# An antibody Fv against a bacterial Gfo/Idh/MocA-like protein

The starting design is an antibody Fv set against a bacterial Gfo/Idh/MocA-like oxidoreductase N-terminal domain-containing protein, possibly just one domain of it. Every structure and binding outcome here comes from computation rather than experiment.

Target: MRKITILMIGLGRIGGKFYEQFTQMNSENIEIIGISEPNRDNPLLDDAQDRGIPNFPDFEEALDQFGSEIDIIMDTSNRAELKQAIRQALQERKNQHTVLVPMVVDYLMWYLLPGSEAIPQSHHENIGY

Starting design: VH: EVQLVESGPSLVKPSQTLSLTCSVTGDSVTNDYWNWIRKFPGNKLEFMGYINSDGHTKYKPSLKSRISITRDTSKNQYFLQLNSVTAEDTATYYCARFGGPRRRDRTPNSYWGQGTSVTVSS VL: DIQMTQTTSSLSASLGDGITISCRASQDISKYLNWYQQKPDGTVKLLIYYASRLASGVPSRFSGSGSGTDYSLTISNLEQEDIATYFCQQFLLASHTFGGGTKLEIK

Computed backbone of the complex, before any changes:
């Protein structure tokens, strides 16, 4: 059975928690296929290396490497311009398979995690599509 | 069995366009990634670019302003155009299919042509 | 671009010896590293993929190892047919890059 593959963009406070949750699941159904984390001091990069999860300089390199083998792109930043750039890059590559997770779904999943803290209301703008 | 054969001129004058053809048998040029690689005198290899299954191309940044890779699916061929050549473009040119794993859990298929020597000289 | 460095450009060894060829990447490539053999007639053959996995039809005297930025190819029990130039290649980024090559000679 083919695993659901996730490209994670950023391993900050929210993204890092999702990374830890997904890697701890030990699931035969879900795989982090790659990450793009620019902060080279992020301690999760050591864990990613140990697991054989590649870290790309930017999301476009991951799209070029994996293409439609990426099922889900998870970007937990609150930067609308990055999400627009990702959507444009998918369109330019004629990738009709890969799904970029909307911010509202990232927040929904965040609140399903044990012990998650409330997200400030100022971060709820433009969290849809 | 996948086979790749390069064809084109062996001599090109400076400032002209180098045009090469890769003829493919045993698989379709619409499957996987189809590359152009060159080997300089002194045995240094350089990735030039590819065209993938969707027709998306990627080029080495230093070549981007003068390279074009295209394909003809009806003839099962793909092509290299390199504009404004100089003596520094003298090399053996290979076409290659790098359909090997982009992930560590997959076995690669890597096929190279025999190469075609191109000299850029007056 | 990721720079791939093979500091040894040529090696001489005797039949039956073992040798090791080193390759270093300018950044972590997560074992996304292949080894190729180019025979004197120009033909190119994949030997090792993902740093350590033996390609189909390649004799087991070839092996690869390494992680992060440092990788090596080992050839044991050298045979005459092993006269070739050996290249490493990173395939983490789609703009694949190659090492400068190591020419093996049998003395």

Numbering is sequential along each chain. Antibody residues are marked VH or VL, and unmarked residues belong to the target.

The Fv sits on the helix carrying Glu61, Asp64, Gln65 and Phe66, and on the preceding loop. VH Tyr33 hydrogen-bonds to the Asp64 backbone, while VH Lys58 forms salt bridges with Glu61 and Asp64. CDR-H3 reaches Phe66 and Gly52, CDR-L1 rests on Pro54, and CDR-L3 spans loop and helix.

## VH Thr57Glu + VL Leu93Thr + VL Ala94Pro

VH Thr57Glu + VL Leu93Thr + VL Ala94Pro brings a large predicted loss. In CDR-L3, VL Leu93 had packed against Pro57 and Glu61, and VL Ala94 against Asp64; VH Thr57 in CDR-H2 had no lasting contact. The variant cannot be placed reliably. Less hydrophobic cover, a constrained backbone or added negative charge near an acidic surface could each contribute.

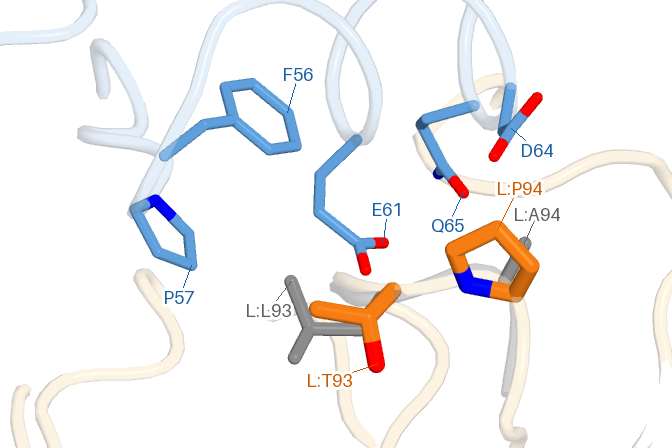
VL Leu93Thr + VL Ala94Pro, overlaid on the earlier pose near Pro57, Glu61 and Asp64, with old side chains gray, new ones orange and target residues blue. Only one of the repeated predictions is pictured each time, with dashes for its possible hydrogen bonds; the text counts only contacts that most of the models share.

## VH Arg102Val + VH Arg104Asn + VH Arg106Lys

With VH Arg102Val + VH Arg104Asn + VH Arg106Lys, the modelled interaction gets much weaker. The first two CDR-H3 arginines had lain against Phe66 and Gly52 respectively, while the third had no stable partner. No dependable pose emerges. The loop may need their reach and positive charge, though no single swap can be blamed.

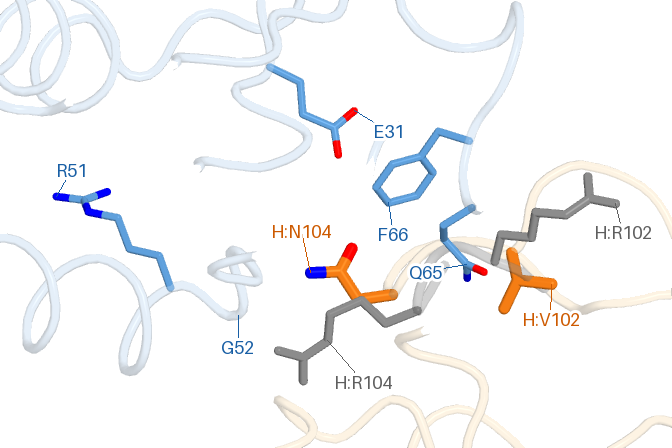
VH Arg102Val + VH Arg104Asn, shown with Glu31, Gly52 and Phe66.

## VH Arg106Tyr

VH Arg106Tyr is inferior by the score. Neither side chain at this CDR-H3 position holds a steady contact with the target, so the contacts leave the result unexplained.

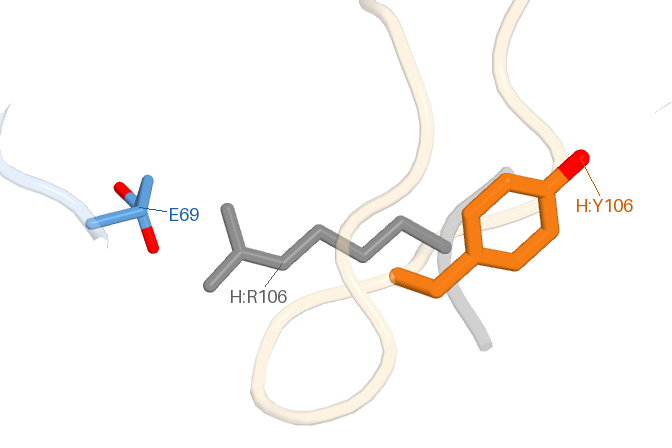
VH Arg106Tyr, shown with Glu69.

## VH Arg103Pro + VH Arg104Gly + VH Arg106Pro

VH Arg103Pro + VH Arg104Gly + VH Arg106Pro scores as far inferior. VH Arg103 had grazed Glu31 and Glu69, VH Arg104 had met Gly52, and VH Arg106 had no regular contact. The variant's placement is uncertain. Together the swaps remove three positive charges and alter backbone flexibility, which may reshape CDR-H3.

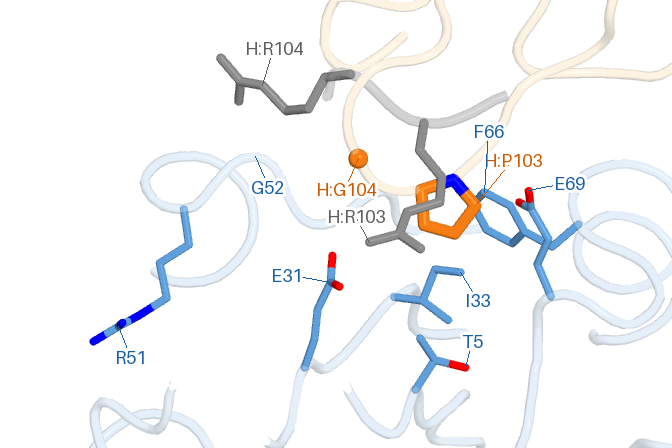
VH Arg103Pro + VH Arg104Gly, overlaid on the earlier pose near Glu31, Gly52 and Glu69.

## VL Tyr32Met

VL Tyr32Met leaves the modelled interaction essentially unchanged. Methionine in CDR-L1 packs on Pro54 as tyrosine did, suggesting that a flexible nonpolar chain can stand in for the ring. VH Tyr33 gains a hydrogen bond to the Gly67 backbone, while VL Leu92 loses touch with Pro54. The starting sequence remains the working design.

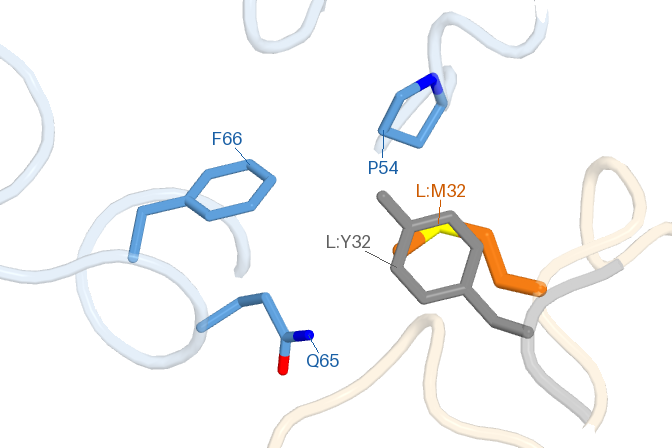
VL Tyr32Met, shown with Pro54, Gln65 and Phe66.

## VH Arg106Pro

VH Arg106Pro yields a predicted gain and enters the working design. Like arginine and tyrosine here, proline makes no persistent target contact. Its ring restricts the backbone and may steady CDR-H3, but the contacts cannot confirm this. The earlier triple variant containing this proline presumably suffered from its other swaps or from the combination.

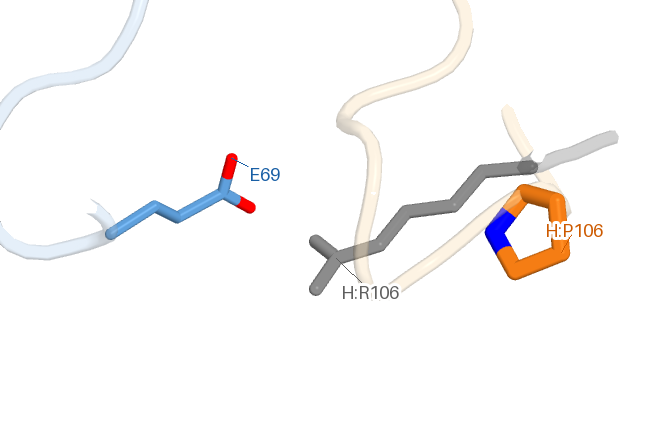
VH Arg106Pro, shown with Glu69.

## VH Asn52Tyr + VH Gly100Arg + VL Ser30Gln

After VH Asn52Tyr + VH Gly100Arg + VL Ser30Gln, the modelled interaction gets stronger, and all three swaps are kept. Neither VH position had engaged the target steadily. Now VH Tyr52 in CDR-H2 packs against Phe66 and Gly67 and hydrogen-bonds to Glu69 and the Phe66 backbone. VH Arg100 in CDR-H3 forms a salt bridge with Glu69. VL Gln30 trades serine's contact with Pro54 for packing and a backbone hydrogen bond at Asn55.

The pose shifts, adding VH Tyr33 contacts with Asp64 and Gln65 and dropping others, including VH His56 against Arg93. Longer side chains seem to reach unused partners, but the credit belongs to the set.

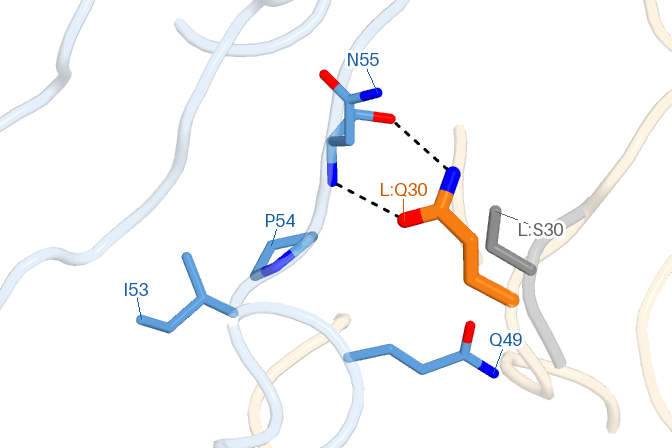
VL Ser30Gln near Pro54 and Asn55, with the previous binder overlaid on the new pose.

## VH Tyr33Asp

For VH Tyr33Asp, the predicted loss is large. This CDR-H1 tyrosine had packed against Asp64 and Gln65 and hydrogen-bonded to both backbones; aspartate keeps none of this. The Fv shifts, and new VH His56 contacts come with loss of the bridge from VH Arg100 to Glu69. A short carboxylate probably lacks the reach and is unwelcome near Asp64.

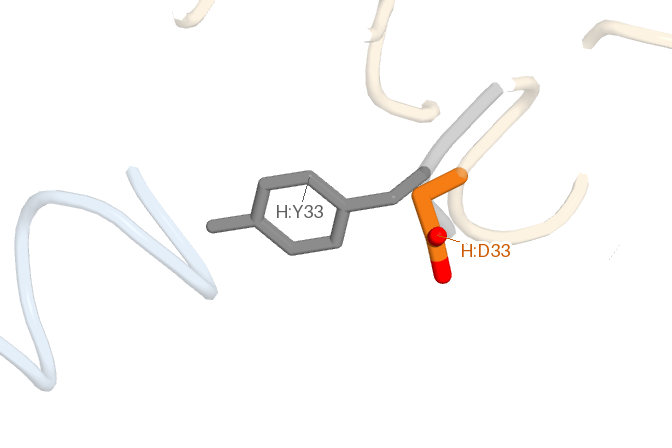
VH Tyr33Asp, with the previous binder overlaid on the new pose and no target residue near enough to draw.

## VH Tyr52Gln + VH Arg103Tyr + VL Gln30Tyr

VH Tyr52Gln + VH Arg103Tyr + VL Gln30Tyr makes the modelled interaction much weaker. VH Gln52 loses the tyrosine's hold on Phe66, Gly67 and Glu69. VH Tyr103 only brushes Glu31, where arginine had engaged Arg51 and Gly52. VL Tyr30 leaves Asn55 to lie against Gln49, Ile53 and Pro54. The pose moves, and VH Tyr33 sheds contacts too. The new packing apparently cannot replace the lost hydrogen bonds, though the swaps' effects are inseparable.

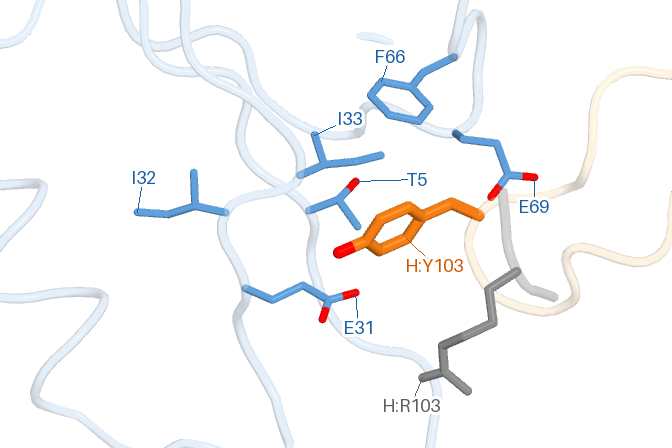
VH Arg103Tyr near Glu31, Ile33 and Glu69, with the previous binder overlaid on the new pose.

## VH Pro101Val

A predicted loss follows VH Pro101Val. The CDR-H3 proline had nestled against Pro54, Phe56, Gln65 and Phe66. Valine misses Phe56, and VH Tyr33 stops packing on Asp64, although VH His56 gains a bond to that residue's backbone. Proline's compact, rigid ring probably fits this largely nonpolar patch more closely.

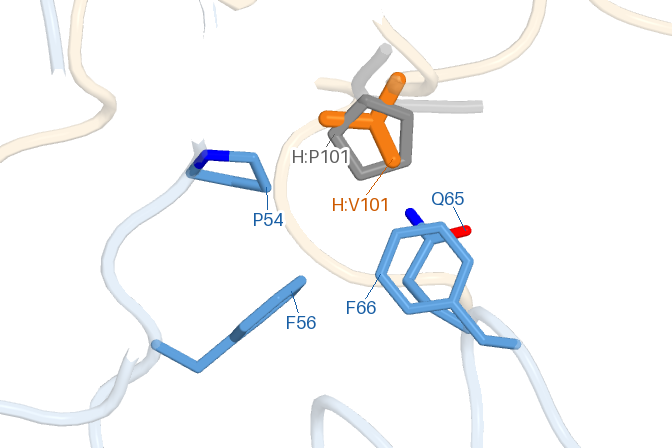
VH Pro101Val, shown with Pro54, Phe56, Gln65 and Phe66.

## VL Phe91Arg

VL Phe91Arg is far inferior by the score. The backbone at this CDR-L3 position still hydrogen-bonds to Gln65, and a few contacts appear elsewhere. However, VH Tyr33 loses its bond and packing at Asp64, and VH Lys58 loses packing there too. The phenyl ring may support the surrounding loops in a way a charged chain cannot.

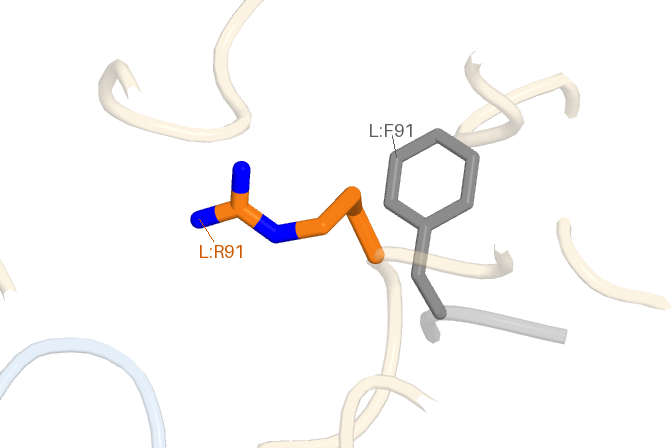
VL Phe91Arg, with no target residue near enough to draw.

## VH Arg103Ser

VH Arg103Ser makes no appreciable difference to the score and is not kept. Arginine had packed on Arg51 and Gly52 and hydrogen-bonded to the Arg51 backbone, whereas serine just skims Gly52. These contacts therefore seem dispensable, perhaps because they also bring two positive side chains together.

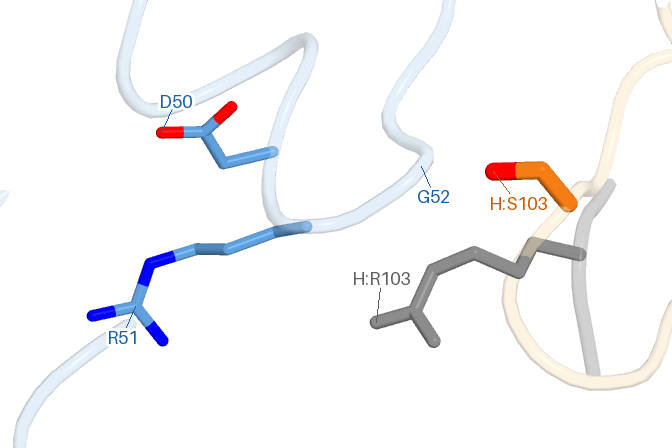
VH Arg103Ser, shown with Asp50, Arg51 and Gly52.

## VL Tyr32Phe

VL Tyr32Phe is superior by the score and joins the working design. Removing the hydroxyl gives up a hydrogen bond to the Gly52 backbone but preserves packing on Pro54. Together with the earlier tolerance of methionine, this suggests that nonpolar cover is what counts here. The contacts alone do not explain phenylalanine's advantage.

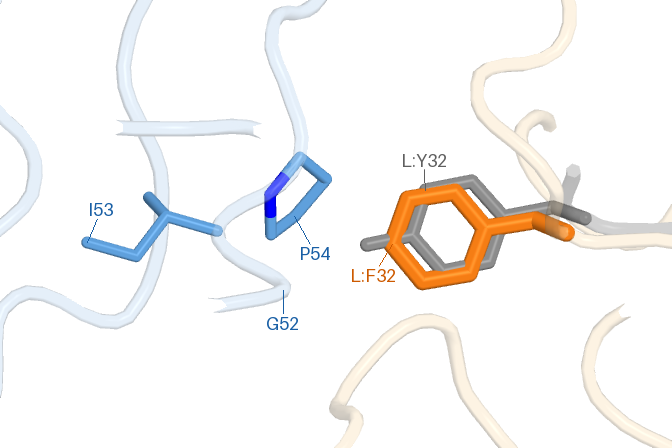
VL Tyr32Phe, shown with Gly52, Ile53 and Pro54.

## VH Thr107Ser

With VH Thr107Ser, the modelled interaction stays about level, and threonine is retained. Neither CDR-H3 residue touches the target consistently. VH Tyr33 loses hydrogen bonds to the Gln65 and Phe66 backbones, apparently at little cost.

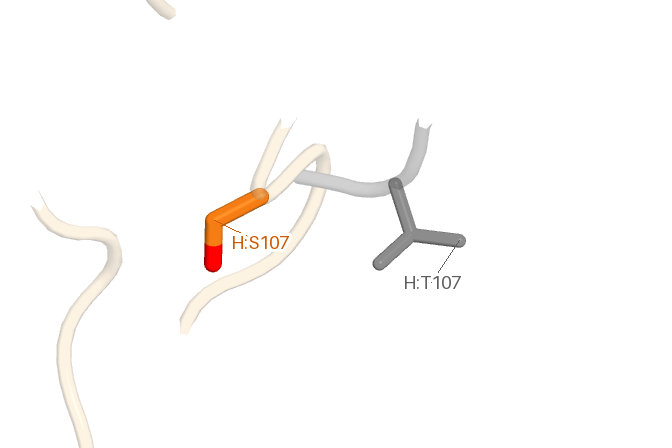
VH Thr107Ser, with the previous binder overlaid on the new pose and no target residue near enough to draw.

## VL Leu93Arg

VL Leu93Arg produces a large predicted loss. Arginine still packs on Glu61 and adds a salt bridge to it, but abandons leucine's contact with Pro57. VL Ala94 also leaves Asp64, and VH Tyr52 leaves Gly67. The ion pair seems a poor exchange for hydrophobic fit, a reading compatible with the earlier variant containing threonine here.

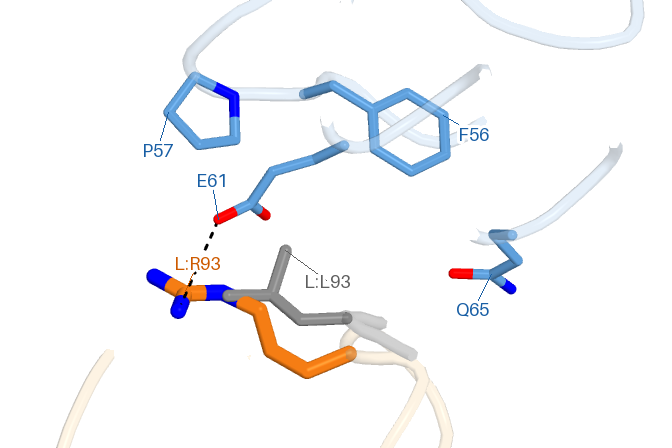
VL Leu93Arg, shown with Phe56, Pro57 and Glu61.

## What this target wants from a binder

The best design carries VH Asn52Tyr + VH Gly100Arg + VH Arg106Pro + VL Ser30Gln + VL Tyr32Phe. It is far superior to the start by the score, and its interface is modelled with confidence.

Final design: VH: EVQLVESGPSLVKPSQTLSLTCSVTGDSVTNDYWNWIRKFPGNKLEFMGYIYSDGHTKYKPSLKSRISITRDTSKNQYFLQLNSVTAEDTATYYCARFGRPRRRDPTPNSYWGQGTSVTVSS VL: DIQMTQTTSSLSASLGDGITISCRASQDIQKFLNWYQQKPDGTVKLLIYYASRLASGVPSRFSGSGSGTDYSLTISNLEQEDIATYFCQQFLLASHTFGGGTKLEIK

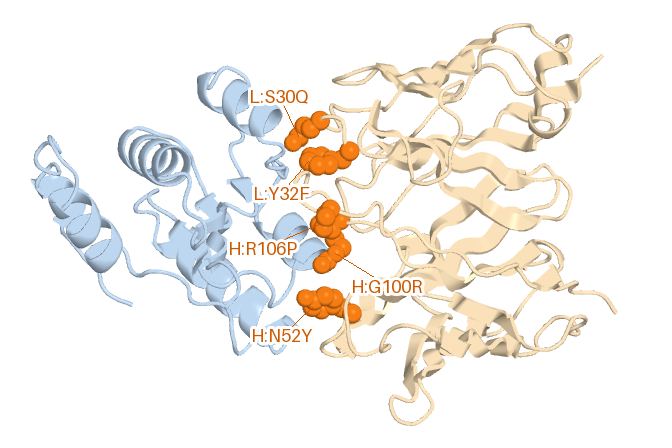
The whole final complex, with the target pale blue, the binder pale orange and side chains that differ from the start as orange spheres.

The predictions favor tyrosines at VH 33 and VH 52, which combine packing with hydrogen bonds to the target backbone from Asp64 to Phe66. They also favor nonpolar cover for the neighboring loop: VL Phe32 and VH Pro101 on Pro54, VL Leu92 on Phe56, and VL Leu93 on Pro57. VL Gln30 adds a polar contact at Asn55.

Positive charge appears useful where it meets the acidic rim. VH Lys58 pairs with Asp64, VH Arg100 with Glu69, VH Arg102 with Glu31 and Glu69, and VH Arg104 with Glu31, despite the nearby Lys3. Proline is preferred at VH 106, while VH 103 and VH 107 tolerate serine.

The predictions argue against aspartate at VH 33, valine at VH 101, tyrosine at VH 106, and stripping several CDR-H3 arginines at once. They also disfavor replacing VL Phe91 or VL Leu93 with arginine, even when a new salt bridge forms.